# Editing a nanobody against a DUF4387 family protein

Target, a DUF4387 family protein from Micromonosporaceae (possibly one domain of it): MSDIRSDCSTFRTRNAGAFLVSADMVFNTEEAYLKWRDSGVVNAEAIAELLRVDPATVQVIDYPSANAIKVTMPRRTVAGGPDDTDLDSAAQFVPLLSLRLP

Starting nanobody, numbered sequentially like the target: QVQLVESGGGLVQAGGSLRLSCAASGRTFSIFGEAWFRQAPGKEREFVAAVFWGGRTDYADSVKGRFTISRDNAKNTVFLQMNSLKPEDTAVYYCAALRITRGGGSLILTPYWGQGTQVTVSS

Here is the predicted structure of the unmutated complex.
Amino acid sequence: MSDIRSDCSTFRTRNAGAFLVSADMVFNTEEAYLKWRDSGVVNAEAIAELLRVDPATVQVIDYPSANAIKVTMPRRTVAGGPDDTDLDSAAQFVPLLSLRLP
Amino acid sequence: QVQLVESGGGLVQAGGSLRLSCAASGRTFSIFGEAWFRQAPGKEREFVAAVFWGGRTDYADSVKGRFTISRDNAKNTVFLQMNSLKPEDTAVYYCAALRITRGGGSLILTPYWGQGTQVTVSS
Repeated sequence: MSDIRSDCSTFRTRNAGAFLVSADMVFNTEEAYLKWRDSGVVNAEAIAELLRVDPATVQVIDYPSANAIKVTMPRRTVAGGPDDTDLDSAAQFVPLLSLRLP
Repeated sequence: QVQLVESGGGLVQAGGSLRLSCAASGRTFSIFGEAWFRQAPGKEREFVAAVFWGGRTDYADSVKGRFTISRDNAKNTVFLQMNSLKPEDTAVYYCAALRITRGGGSLILTPYWGQGTQVTVSS
């Protein structure tokens, strides 16, 4: 069975305005994208459980032309270094690295 | 580019402690965090703990209060102190290093993984 590591080797994350953050899971091939999209594994409830947020605040958006699934959620306030809130956004998405297909 | 070697796994009785290490080598500048994941037989891989630039930590609810993640910057090594171990903590534990690069208005997160170390907690 595939896990996210083999099908999606990088994530693209960013702040989305003042209150939201997003991560794009850009799949390595169209075949991998379709497999993950059609599995139903990437849904707001599952993502919210992994990221420990309210499912009502999570959006999962398909971008077939980019072979990607986008996840958005509210920004978490983080006591981090003085440097960069972008790093805090990337940190929020780290648990997505545990996703697997059954 | 980044090589990770886990160590410190083994067999321990319930209630005991273990300390896992993850030593990083190679191109380690621009690593902004390290994390531990675990996978038990027949179960999905789960997030355990992470430590990030600036010292921020994050823990799965199932381990909070029992496990502590820390980093020794001089040694490029991250540790997971596991106390009050339970049989359900039995798993292969994987270290991941989290590289960040900037691409336009976004960050590109690239994880690098170790090979894993077995932890077995007997009842």

All structures and binding effects described here were predicted, not measured.

## L98->Y

The first candidate made the edit L98->Y in the binder's CDR3, where leucine rested against target V94. This likely made the binder looser than its parent, the starting design. No reliable binding pose emerged, perhaps because the larger, polar-tipped ring did not fit the leucine's space. L98 was kept.

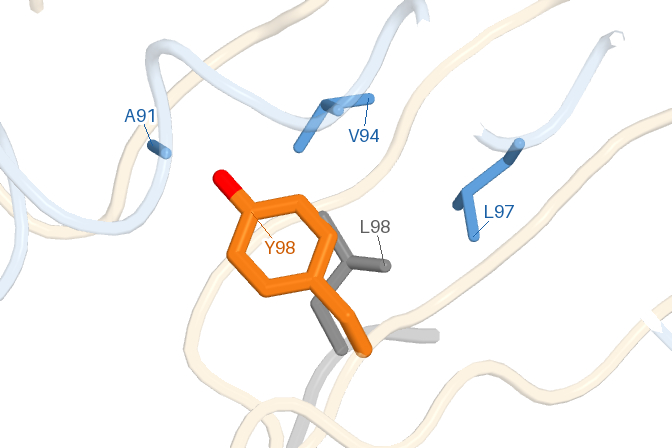
L98->Y near target A91, V94 and L97, with the old side chain gray, the new one orange and target residues blue. In every panel, a dashed line is a polar contact in that particular model; some don't hold up in repeat predictions, and the text doesn't count them.

## R56->K and S106->G

In CDR2, R56 lay near the similarly charged target R76, while in CDR3, S106 leaned on target R14. With R56->K and S106->G together, predicted binding went up, and this candidate became the parent.

K56 formed a salt bridge with target D88. G106 only grazed the target, but nearby binder G104 gained a backbone hydrogen bond to target R14. Relieved repulsion or a more flexible loop may have helped, though neither edit was tested alone.

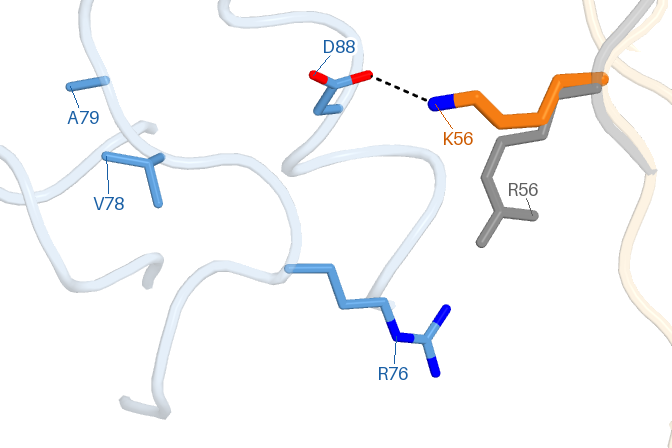
R56->K with target R76, V78, A79 and D88.

## L109->Y

L109->Y altered a CDR3 residue that paired backbones with target F11 and nestled against target F11 and V94. Per the model, it probably lowered affinity sharply. The candidate had no dependable pose, suggesting that tyrosine was too bulky or polar for this hydrophobic site. The parent stayed.

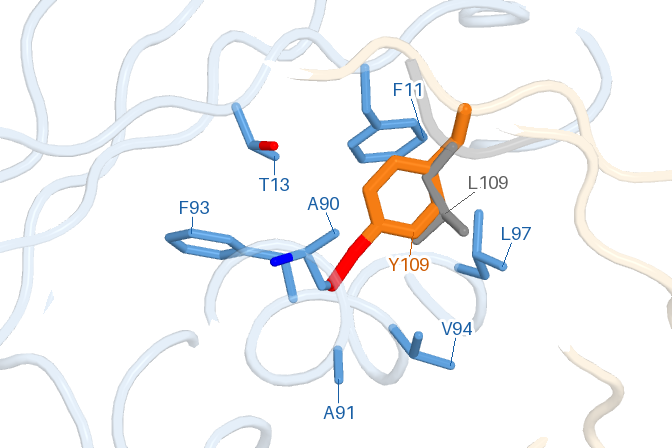
L109->Y among target F11, T13, A90, A91, F93, V94 and L97.

## L109->F

L109->F replaced the same leucine, beside target F11 and V94, with a ring lacking the hydroxyl. It likely made the binder looser than the parent and was dropped. The backbone bond survived, but the side chain touched target F11, T13 and L97 and left V94. Since both aromatics fared poorly, shape probably mattered as well as polarity.

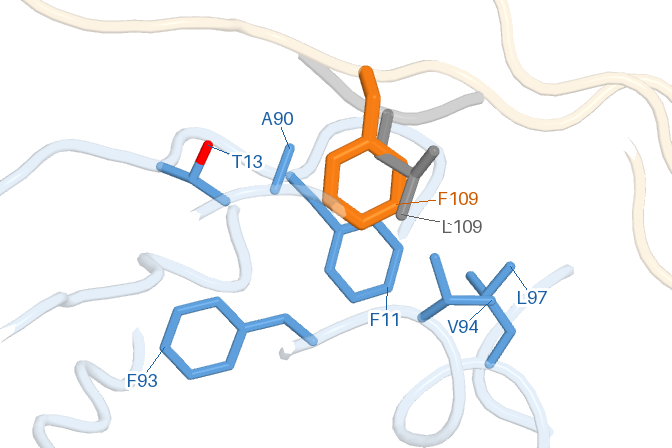
L109->F among target F11, T13, A90, F93, V94 and L97.

## F32->S

F32->S removed a CDR1 ring that covered target L87, A90 and A91. Predicted binding stayed put, and the parent was retained. Serine reached only L87, while binder I100 and L107 gained contact with target A90, possibly compensating for the missing ring.

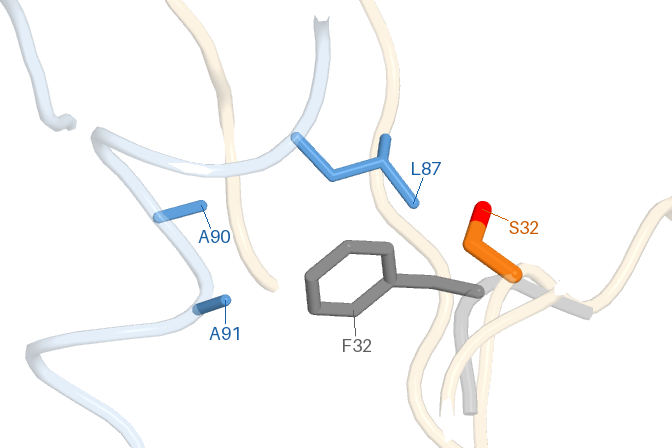
F32->S beside target L87, A90 and A91.

## I108->T

The edit I108->T fell in CDR3, where isoleucine lay across target T10 and R12. According to the model, it probably reduced affinity, so I108 remained. Threonine held T10 but lost R12, and binder L109 slipped off target V94. The smaller, more polar side chain may have covered this strand less well.

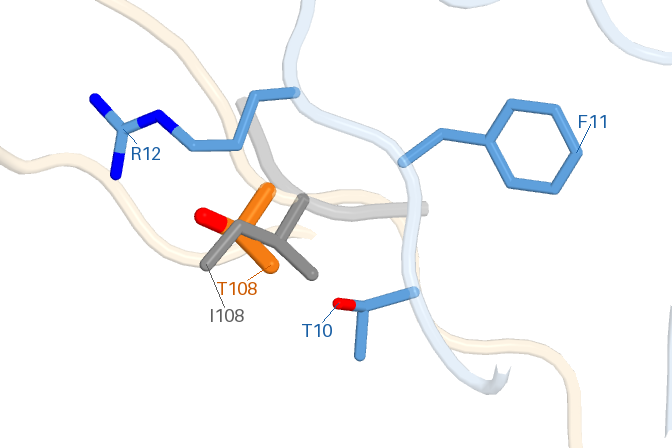
I108->T beside target T10, F11 and R12.

## G106->L and L109->Y

This candidate combined G106->L, at a glycine skimming target R12, T13 and R14, with L109->Y, at the leucine against target F11 and V94. The pair likely made a much looser binder and was discarded. No credible pose was found. L109->Y had done the same alone, so little could be learned about L106.

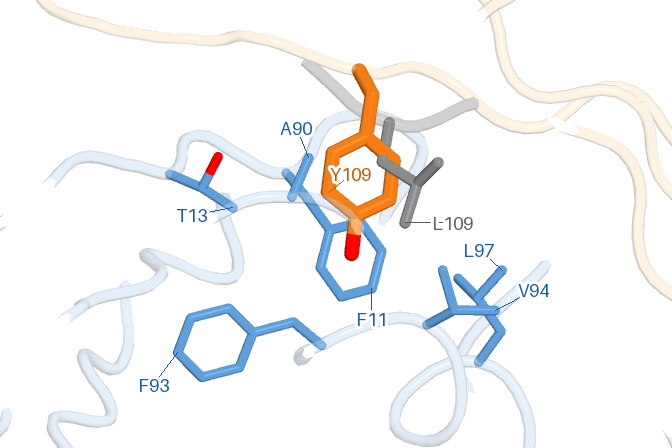
L109->Y with target F11, T13, A90, F93, V94 and L97.

## F52->G

F52->G removed the CDR2 side chain that sat against target A91 and V94. Predicted binding fell steeply, and F52 was kept. The model could not place this candidate with confidence. Glycine presumably left a hydrophobic patch uncovered and may also have loosened the loop.

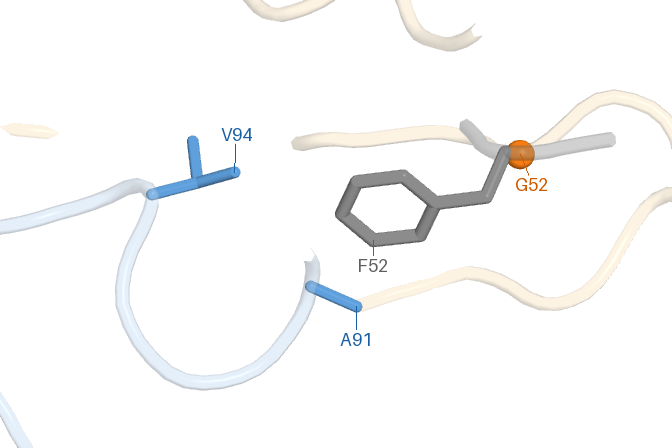
F52->G, overlaid on the parent's pose, with target A91 and V94.

## E34->T and G106->S

E34->T changed a CDR1 residue with no consistent target contact, and G106->S restored serine where glycine brushed target R12, T13 and R14. Per the model, the pair probably did not alter affinity, and the parent stayed.

T34 remained out of contact, while S106 touched target R12 and hydrogen-bonded to target R14. Binder W53 gained contact with target A91, but binder F32 lost its hold on the target, so gains and losses may have cancelled.

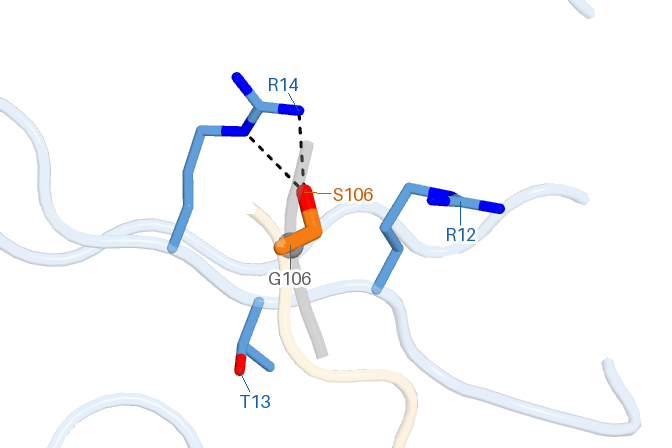
G106->S beside target R12, T13 and R14.

## T110->N

T110->N edited a CDR3 residue that made no lasting target contact in the parent. It likely made the binder tighter, and this candidate became the parent. N110 hydrogen-bonded to target R5, and binder I100 gained contact with target L87. Asparagine's amide reaches farther than threonine's hydroxyl and can accept a hydrogen bond from arginine, a plausible source of the gain.

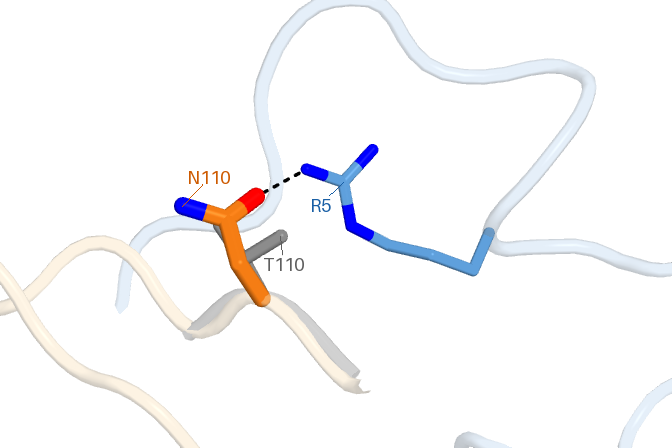
T110->N with target R5.

## A35->K and G104->F

A35->K changed a CDR1 alanine just within reach of target V94, and G104->F changed a CDR3 glycine whose backbone bonded to target R14. Predicted binding dropped greatly, so neither was kept. No trustworthy pose resulted. A charge beside a hydrophobic patch or a ring in a tight loop could each have been responsible.

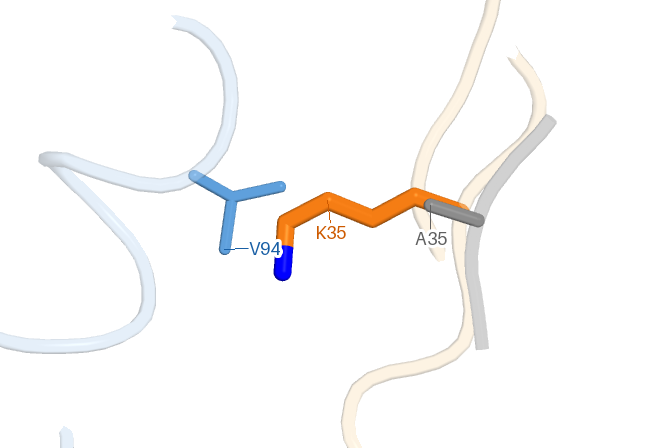
A35->K, overlaid on the parent's pose, with target V94.

## I100->V

I100->V shortened a CDR3 side chain resting on target L87. In the model it probably lowered affinity, and I100 stayed. Valine still touched L87, but binder L107 lost its backbone pairing with target T13, and binder L109 lost a backbone bond to target R5. The cost may have come from a shift in this parent's loop.

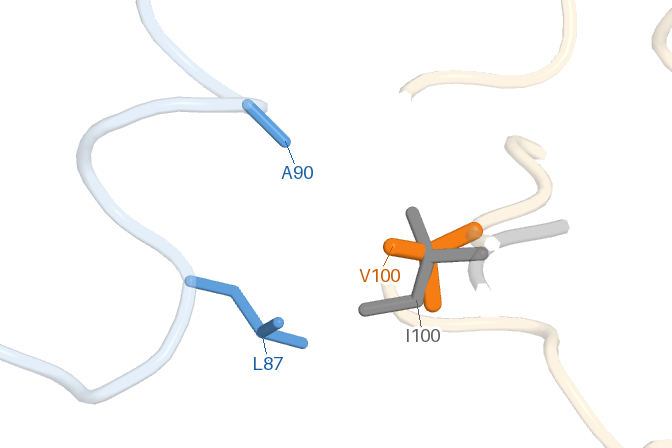
I100->V beside target L87 and A90.

## R102->Y and L109->F

In CDR3, R102->Y replaced the salt-bridge partner of target D86, while L109->F replaced the leucine against target F11 and L97. Together they likely made the binder far looser than the parent, which was retained. The candidate lacked a convincing pose. Losing the charge pair may have added to the cost of F109, but R102->Y was never tested alone.

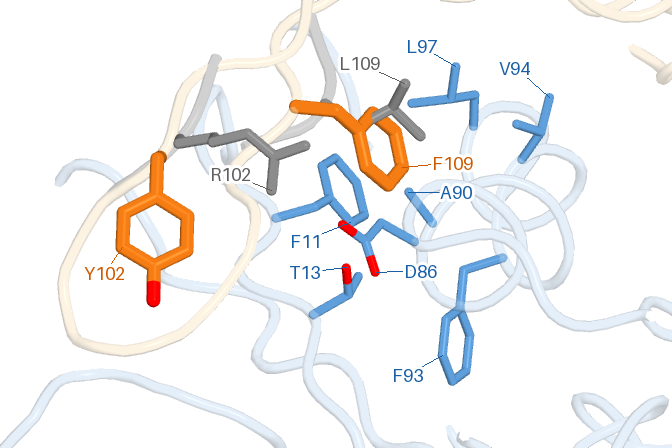
L109->F and R102->Y with target F11, T13, D86, A90, F93, V94 and L97.

## G103->D

G103->D added an acidic side chain to a CDR3 glycine whose backbone bonded to target R12. Predicted binding rose, making this candidate the parent. D103 lay against R12 and formed a salt bridge with it, while binder I108 regained contact with that arginine and binder W53 reached target L87. Matching the arginine's charge was the likely benefit.

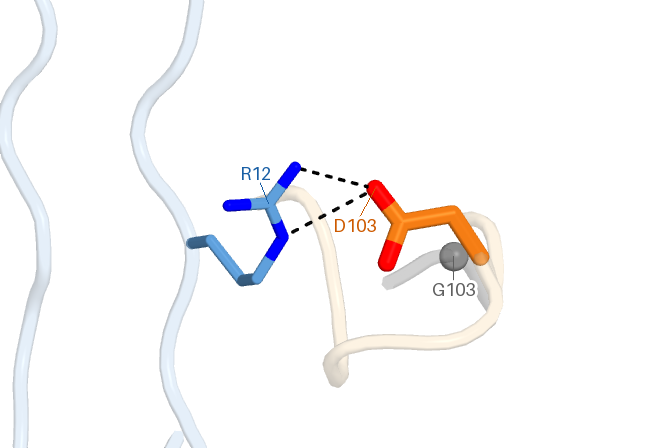
G103->D with target R12.

## K56->R and D103->E

K56->R and D103->E lengthened the binder residues salt-bridged to target D88 and R12, respectively. Per the model, they probably left affinity unchanged, and the parent stayed. Both bridges persisted, suggesting that charge mattered more than exact length. Because arginine could also reach D88, the earlier gain could not simply be credited to lysine.

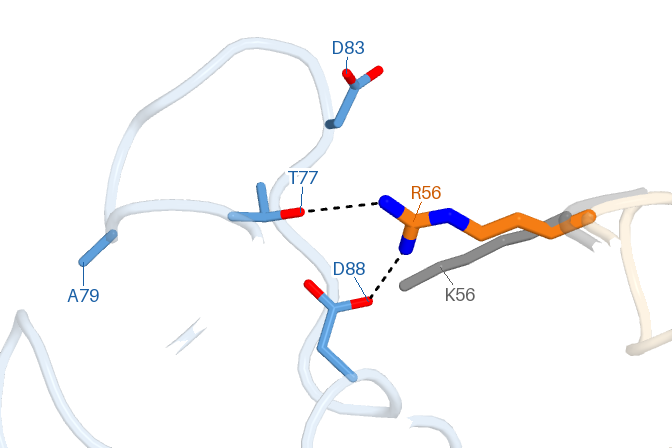
K56->R with target T77, A79, D83 and D88.

## I100->V with D103 present

I100->V again trimmed the side chain on target L87, now in the parent carrying D103. It likely made the binder neither tighter nor looser, and I100 was retained. Valine only grazed target L87 and A90, but no contacts were lost elsewhere. The D103 salt bridge may have steadied the loop, a reminder that an edit's effect can depend on its parent.

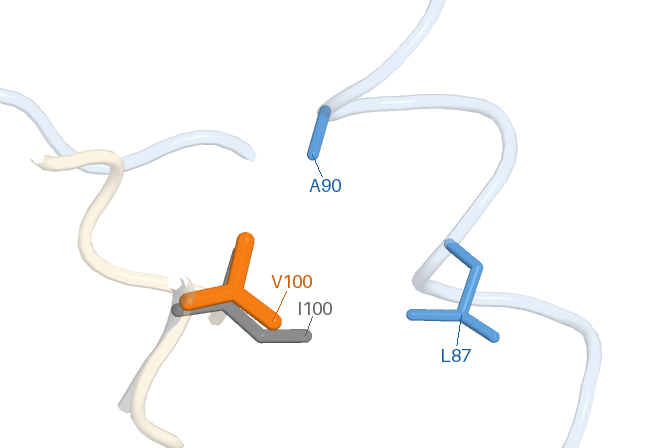
I100->V near target L87 and A90.

## L109->F with D103 present

L109->F returned to the leucine that now touched target F11, V94 and L97. Predicted binding went down sharply, and L109 stayed. Phenylalanine kept the backbone bonds to target R5 and F11 but traded L97 for target A90, and binder W53 left target L87. These modest changes did not explain so large a loss, although a poor aromatic fit agreed with every other candidate at this position.

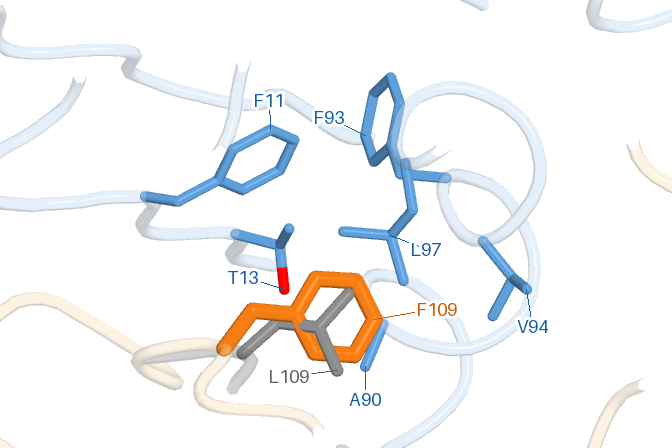
L109->F surrounded by target F11, T13, A90, F93, V94 and L97.

## G54->S

G54->S changed a CDR2 glycine with no regular target contact. The model suggested that it probably did not change affinity, so the parent stood. Serine found no partner either, and the loss of binder W53's contact with target L87 and binder L109's with target V94 carried no evident cost.

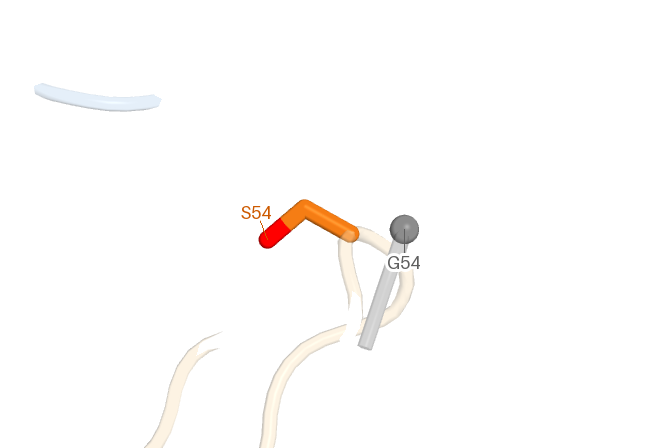
G54->S, with no target residue close enough to be drawn.

## What the predictions favored

The best design carried R56->K, S106->G, G103->D and T110->N. It was predicted to bind far better than the start, with moderate confidence in its interface.

Final sequence: QVQLVESGGGLVQAGGSLRLSCAASGRTFSIFGEAWFRQAPGKEREFVAAVFWGGKTDYADSVKGRFTISRDNAKNTVFLQMNSLKPEDTAVYYCAALRITRDGGGLILNPYWGQGTQVTVSS

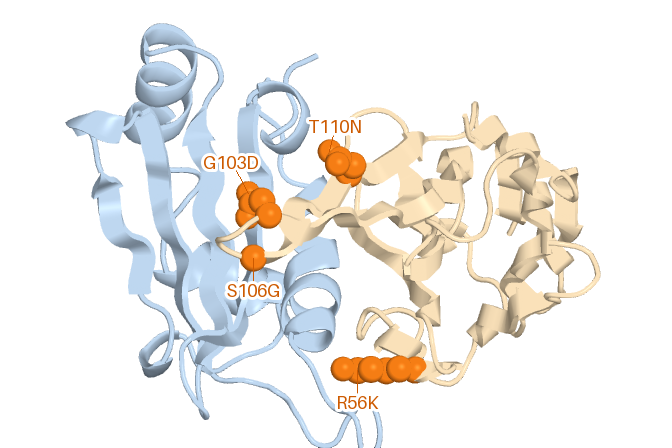
The final complex, with the target pale blue, the binder pale orange and side chains that differ from the start as orange spheres.

The predictions favored a snug hydrophobic center over the target's helical surface from L87 to L97. That meant leucine at binder positions 98 and 109 and phenylalanine at 52, accompanied by the unedited framework residues F37 and F47. Binder F32 was more forgiving, and isoleucine was the safer choice at 100. Along the target's strand, binder L107 and L109 paired backbones with target T13 and F11, and isoleucine suited binder position 108 better than threonine.

Around this center, the predictions favored complementary polar groups: an acid at binder 103 for target R12, asparagine at 110 for target R5, and a base at 56 for target D88. Binder R102 paired with target D86, and binder D58 with target R52 and R76, though neither was tested in isolation. The clearest things to avoid were aromatics at binder 109, tyrosine at 98 and stripping the ring from 52.